Biochemist: The target is an isomerase: MPQILVDYSAELDFDRQGFAKELHPLIAEVIDTEVAACKTVFRPAVEYVLGDGASDEQMVLVEIKILAGRSTEQRAELTRRVLALLGAYVTVPLAYGVEVTELDRATYRFGHLAAR

The starting binder, a nanobody numbered sequentially along its chain, is: EVQLVESGGGVVQPGGSLRLSCAASGFTFSNYIMYWYRQAAGIERELIASILKNGNPYYVDSVKGRFTISRDNSENTMYLQMNSLRAEDTGLYYCARLDEEPVEYPSSNRLERYYWGQGTLVTVSS

Predicted structure:
């Protein structure tokens, strides 16, 4: 089940809710899952260093955690398309990256506590 | 040349219905996720619905249960059926596709990264 972590420069102002609403259908299509299974957490980074510390770029790093079993081609397509979507949402100089991390089914659990 | 043409807007009373169409050309329509956005006066365009290549739809909360997005890949056309319309649904309705080409420099506006139609106006008034 997709778990998405977005680390971003705390001072960077972009439409994070809009990004997530387009991100989840994109993930669902590329890896054959459901939007309802996608979870995105935004984590503002108040301190970070890019390279030698001289850059004025903002930062966004995206990690997409999915169960193992998708092909390298599917994972590569996902990173490419998510990078393009993210580039649409940020209008300042940016260092950004997208990575897919595979989850081992034996060591992953997820559940819901439903409303009554 | 990517072209998107919306149609079907008009004036309708609260509680009424309208059906919007988006005719697409200049790309392989069946390969893309398609979107409906709307723009009320003085507000930025907002996403309201998306539809996957296989026809699976997704909605924002404000339209869920009232609007239905669909597509006909053989006709290169996307639709938005709008029921139970409210005054707050008044605005310009756009269909959109993301431009996924790599870029070297930031856009000045996120909307520049999409292909847009001209919009079709929906007015909900008594």
């Amino acid at each position: 089940m997709p778990q998405i972590l977005v680390d971003y420069s705390a001072e960077l102002d972009f439409d994070r809710q809009g990004f997530a609403k387009e991100l989840h259908p994109l993930i669902a299509e590329v890896i054959d899952t459901e939007v309802a299974a996608c979870k995105t957490v935004f984590r503002p980074a108040v301190e970070y260093v890019l390279g030698d510390g001289a850059s004025d770029e903002q930062m966004v790093l995206v990690e997409i955690k999915i169960l193992a079993g998708r092909s390298t081609e599917q994972r590569a397509e996902l990173t490419r398309r998510v990078l393009a979507l993210l580039g649409a949402y940020v209008t300042v100089p940016l260092a950004y990256g997208v990575e897919v991390t595979e989850l081992d089914r034996a060591t992953y659990r997820f559940g819901h506590l439903a409303a009554r | 040349e990517v072209q998107l043409v919306e149609s079907g807007g008009g004036v309708v009373q609260p509680g009424g219905s309208l059906r919007l169409s988006c005719a697409a050309s200049g790309f392989t329509f069946s390969n893309y996720i398609m979107y409906w956005y709307r723009q009320a006066a003085g507000i930025e365009r907002e996403l309201i619905a998306s539809i996957l290549k296989n026809g699976n739809p997704y909605y924002v909360d404000s339209v869920k249960g009232r609007f239905t997005i669909s597509r006909d890949n053989s006709e290169n056309t996307m639709y938005l059926q709008m029921n139970s319309l409210r005054a707050e649904d008044t605005g310009l309705y756009y269909c959109a596709r993301l431009d996924e080409e790599p870029v070297e420099y930031p856009s000045s506006n996120r909307l520049e990264r999409y292909y847009w139609g001209q919009g079709t106006l929906v007015t909900v008034s008594s």

Structural biologist: Nothing here is measured; all structures and effects on binding are computed predictions.

Biochemist: Say we engineer I33→L into the binder's CDR1. Gain, loss, or no real change in binding?

Structural biologist: A large predicted gain, making this the baseline. Isoleucine rests against target helix residues L26 and E29, and leucine also reaches P25. Binder S50 and L52 gain contacts with target P25 and A28, although binder K53 loses its salt bridge to E29. Moving the side chain's branch outward may seat this surface better against the helix.

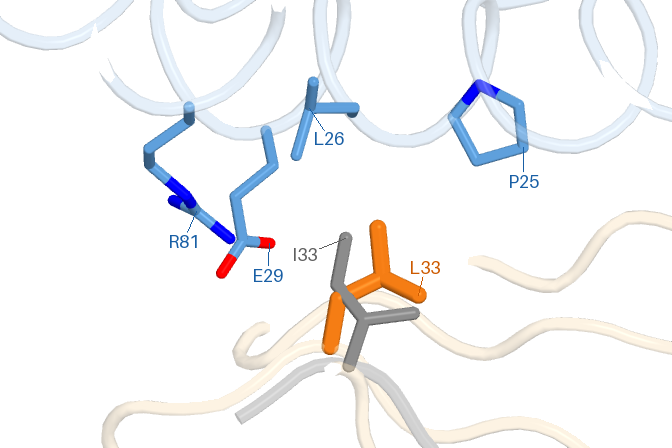
I33→L, with the old side chain gray, the new one orange, and target P25, L26, E29 and R81 blue. Each close-up shows one of several predicted models, with close polar atoms joined by dashes; the text goes by what most predictions agree on, which may be fewer bonds.

Biochemist: Is L52→S, in CDR2, likely to strengthen binding?

Structural biologist: No, it probably weakens it greatly. Leucine covers target P25, A28 and E29, while the serine candidate has no reliable bound pose. A small polar group presumably cannot replace that hydrophobic cover.

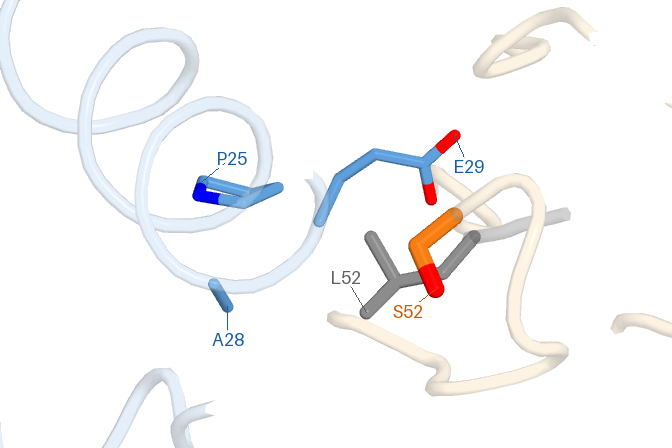
L52→S laid onto the earlier pose, beside target P25, A28 and E29.

Biochemist: If you tried L52→A, what would you anticipate for binding?

Structural biologist: A predicted decline. Alanine still touches target E29 but lets go of P25 and A28. Together with serine, this suggests that the position needs leucine's nonpolar bulk.

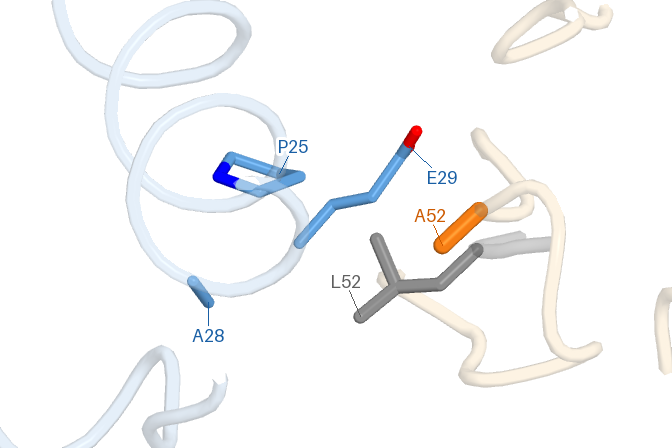
L52→A beside target P25, A28 and E29.

Biochemist: Assess whether P106→V, in CDR3, is likely to gain or lose affinity.

Structural biologist: It is predicted to lose a great deal. Both residues lie against the target loop at T91, V92 and P93, so the contacts don't explain it. Proline's ring may hold CDR3 in shape.

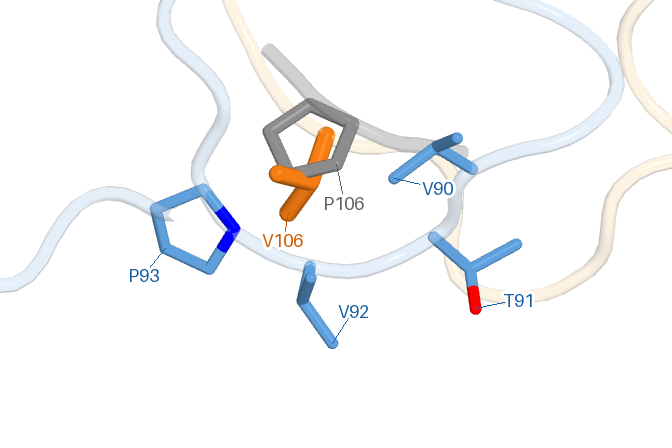
P106→V beside target V90, T91, V92 and P93.

Biochemist: Say we put N56→K into CDR2. Gain, loss, or no real change?

Structural biologist: A predicted gain, and K56 joins L33 in the baseline. Asparagine has no lasting partner on the target, whereas the longer, positively charged lysine forms a salt bridge with target loop residue E34. That seems to extend the interface.

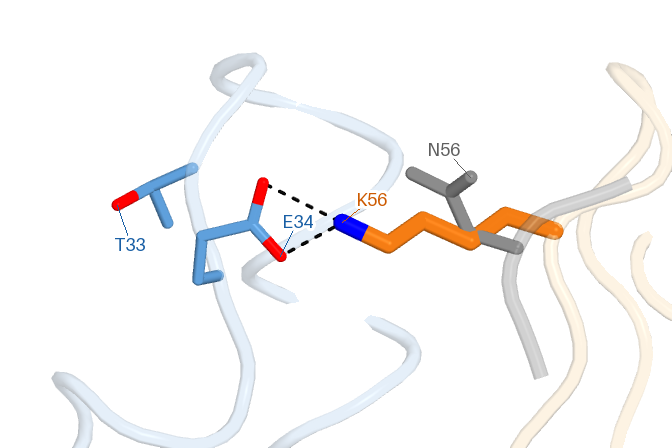
N56→K beside target T33 and E34.

Biochemist: Is S108→T/R110→E, in CDR3, likely to strengthen binding?

Structural biologist: No, it is expected to weaken it sharply, and no convincing pose emerges. Binder S108 only grazes target T91, but R110 forms a salt bridge with target E22 and a hydrogen bond with Y89. Glutamate could repel E22, though this candidate cannot separate the two mutations.

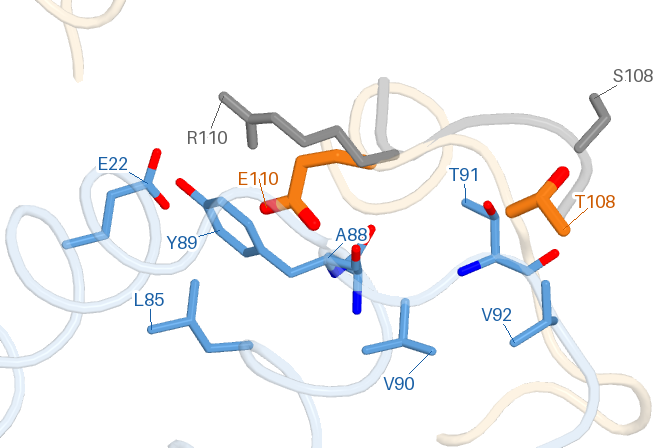
S108→T/R110→E laid onto the earlier pose, near target E22, Y89 and T91.

Biochemist: What would you anticipate from Y58→N in CDR2?

Structural biologist: A steep decline in predicted binding. Tyrosine lies against target P25 and V35. Asparagine still reaches both, but probably covers them less well than a broad aromatic ring. Binder S50 also loses touch with P25.

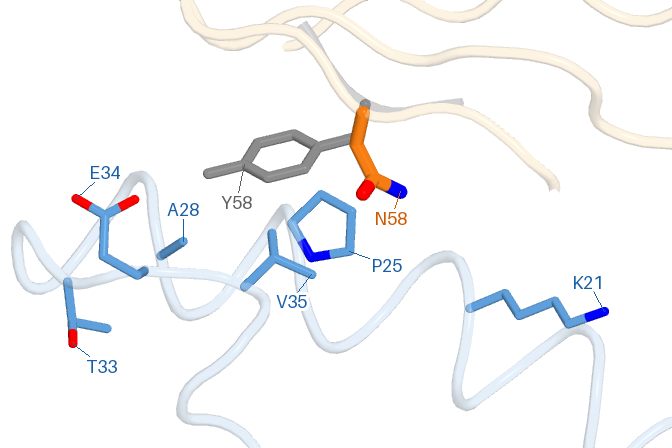
Y58→N among target residues including P25, A28 and V35.

Biochemist: Is the R110→K candidate likely to gain or lose affinity?

Structural biologist: Likely neither; predicted affinity holds, and the baseline keeps arginine. Lysine preserves the salt bridge to target E22 and the hydrogen bond to Y89, suggesting that either long, positive side chain serves.

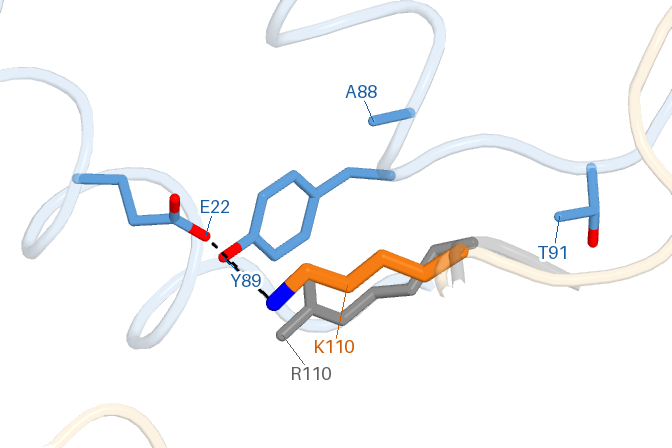
R110→K beside target E22, A88, Y89 and T91.

Biochemist: Say we engineer Y114→R into CDR3. Gain, loss, or no real change?

Structural biologist: A large predicted loss. Tyrosine's hydrogen bond to target E22 gives way to a salt bridge. Meanwhile, binder R110 loses its own bridge to E22 and its hydrogen bond to Y89, pairing with target D15 instead. The new charge appears to disrupt an existing network.

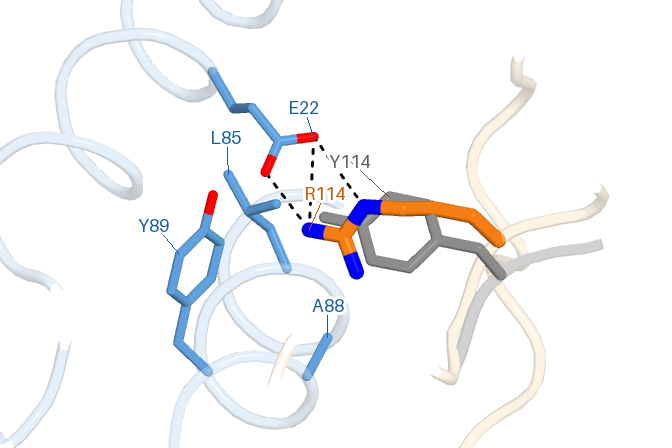
Y114→R beside target E22, L85, A88 and Y89.

Biochemist: Is N109→G, in the same loop, likely to strengthen binding?

Structural biologist: No, the prediction is weaker binding. Either residue merely brushes target T91, so the contacts offer little explanation. Glycine might make the loop too flexible.

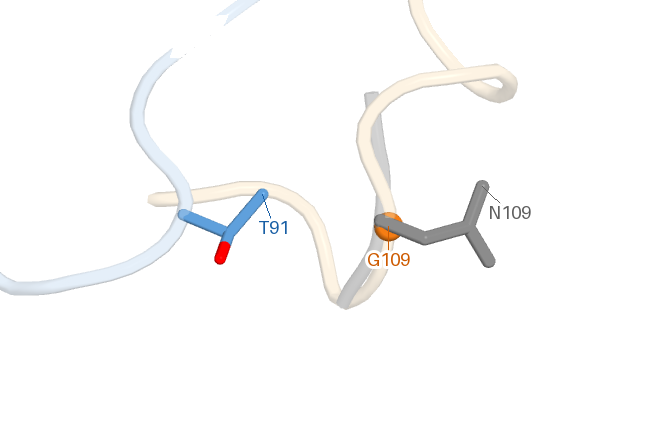
N109→G beside target T91.

Biochemist: If you tried R113→H, also in CDR3, what would you anticipate?

Structural biologist: A large predicted decline. Arginine leans on target A88 and donates a hydrogen bond to the backbone of G87, near the end of a helix. Histidine may be too short to do the same, but its pose is too uncertain to tell.

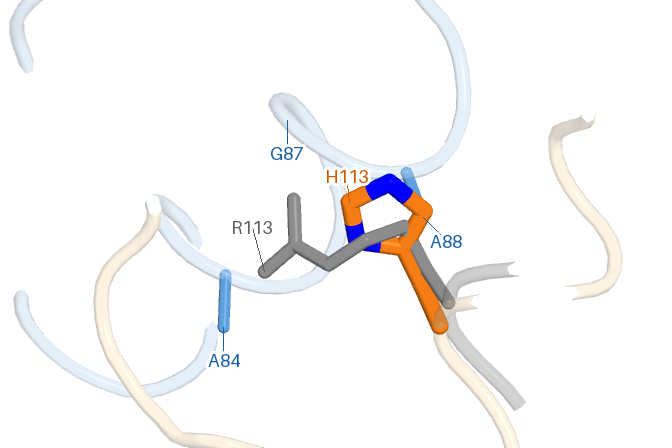
R113→H laid onto the earlier pose, beside target A84, G87 and A88.

Biochemist: Assess whether Y114→F is likely to gain or lose affinity.

Structural biologist: It is expected to lose heavily, with no dependable pose. Phenylalanine keeps the ring but lacks the hydroxyl that bonds to target E22, which points to that hydrogen bond as important.

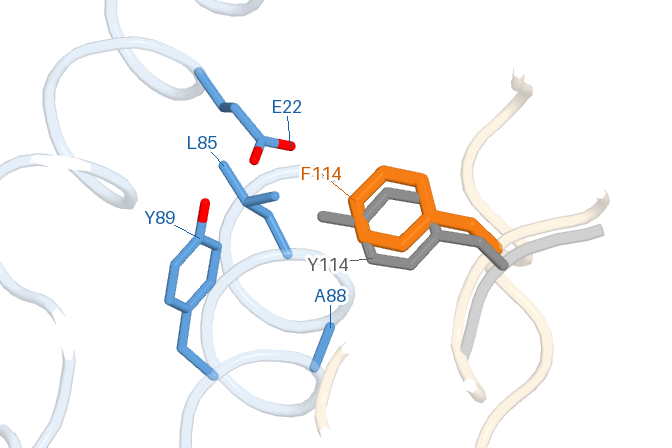
Y114→F laid onto the earlier pose, beside target E22, L85, A88 and Y89.

Biochemist: Say we introduce L98→M, early in CDR3. Gain, loss, or no real change?

Structural biologist: A large computed loss. Both side chains meet target helix residues A84 and L85, and neighbouring contacts are both gained and lost, so the cause is unclear. Branched leucine may fit more snugly than flexible methionine.

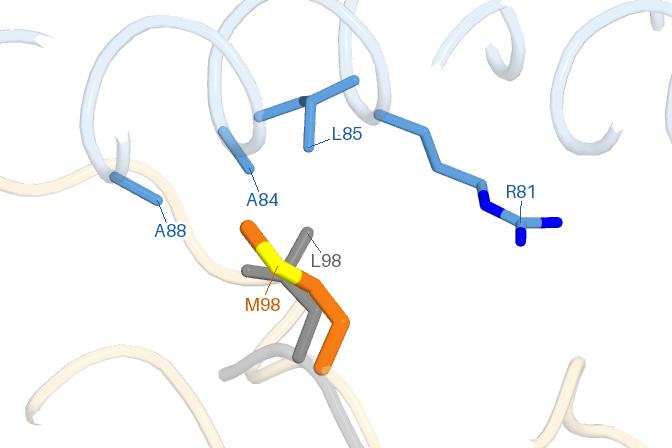
L98→M beside target R81, A84, L85 and A88.

Biochemist: Is the nearby mutation E100→M likely to strengthen binding?

Structural biologist: No, modelled binding weakens. Glutamate sits against target R81 and A84 and forms a salt bridge with R81. Methionine touches target R80 and R81 but cannot pair with their charges, which plausibly accounts for the loss.

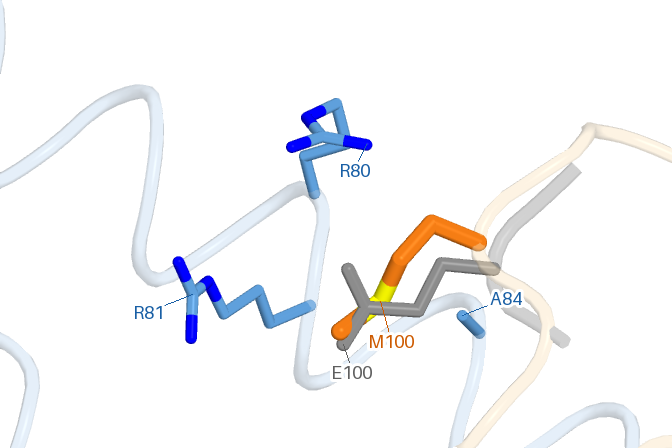
E100→M beside target R80, R81 and A84.

Biochemist: And what would you anticipate from E100→D?

Structural biologist: A large predicted decline. Aspartate forms salt bridges with both target R80 and R81, yet gives up glutamate's packing against R81 and A84. Binder L47 also parts from target K21. Charge alone seems insufficient, and side-chain length probably matters too.

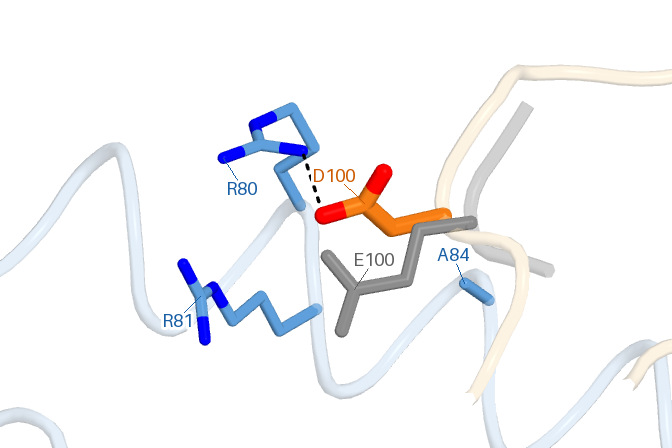
E100→D beside target R80, R81 and A84.

Biochemist: Would Y114→H gain or lose affinity?

Structural biologist: It is predicted to lose substantially. The binder adopts a different pose, with histidine against target R105 rather than bonded to E22. The smaller ring probably cannot reproduce the reach of tyrosine's hydroxyl.

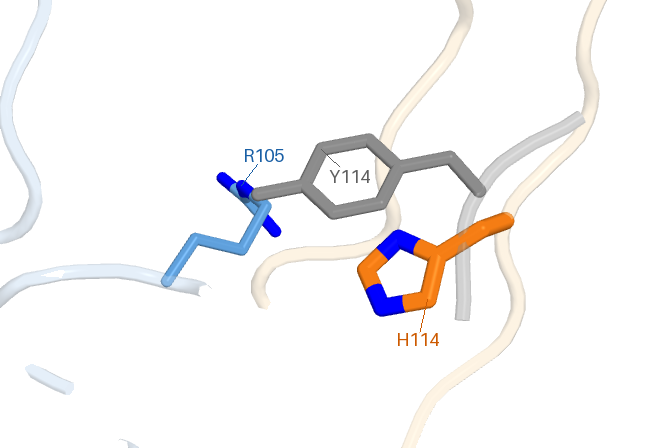
Y114→H near target R105, with the old binder laid onto the new pose.

Biochemist: Say we engineer V103→P/L111→Y into CDR3. Gain, loss, or no real change?

Structural biologist: A predicted gain, and both mutations enter the baseline. Valine has no stable target contact, whereas proline settles against target G87 and its backbone accepts a hydrogen bond from Y96. Binder E100 and P102 gain contacts with target R80, while binder L98 and E100 lose theirs with A84. Position 111 makes no consistent target contact as either residue. Proline may shape the loop favorably, but neither mutation is tried alone, so the credit belongs to the pair.

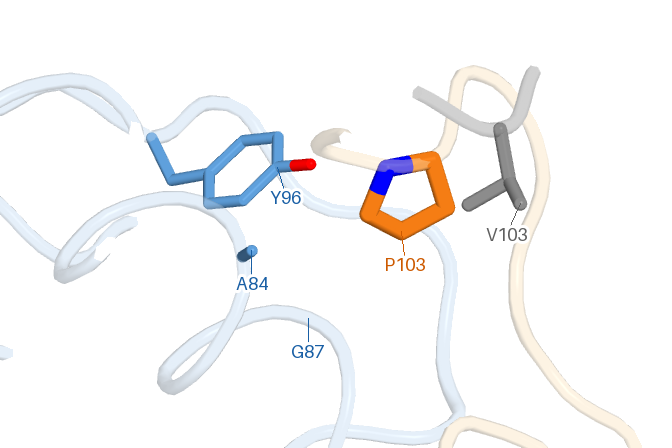
V103→P beside target A84, G87 and Y96.

Biochemist: Which design comes out best overall?

Structural biologist: I33→L/N56→K/V103→P/L111→Y, which has a confidently modelled interface and is predicted to bind far better than the start: EVQLVESGGGVVQPGGSLRLSCAASGFTFSNYLMYWYRQAAGIERELIASILKNGKPYYVDSVKGRFTISRDNSENTMYLQMNSLRAEDTGLYYCARLDEEPPEYPSSNRYERYYWGQGTLVTVSS

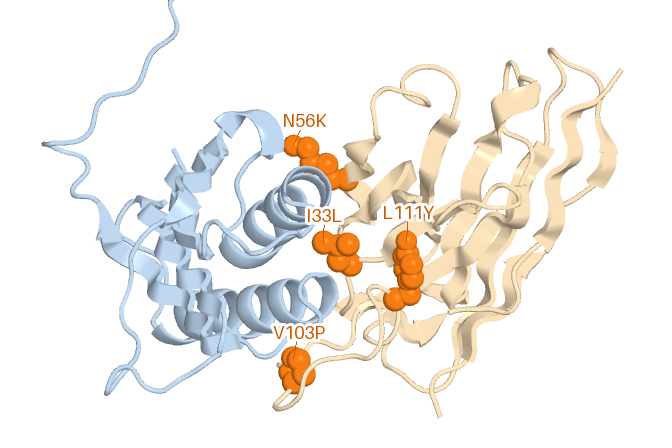
The final complex, with the target pale blue, the binder pale orange, and side chains that differ from the start as orange spheres.

Biochemist: So what does this target want from a binder?

Structural biologist: The predictions favor substantial nonpolar cover around target P25, supplied by binder L33, L52 and Y58. Target E22 anchors a polar network, with hydrogen bonds from binder Y35, Y37 and Y114 and a salt bridge from arginine or lysine at 110. Complementary charges are favored elsewhere too: binder K56 for target E34, and binder E100 for target R80 and R81.

Along the target's other contacted helix and the loop after it, they favor binder L98 against L85, R113 against A88, and P106 against T91 to P93, with binder P103 and Y111 taken together.

They argue against shrinking binder positions 52 or 58, shortening or neutralizing E100, putting methionine at 98 or histidine at 113, and loosening CDR3 at 106 or 109. Y114 tolerates none of the replacements tried, even one that makes a salt bridge of its own.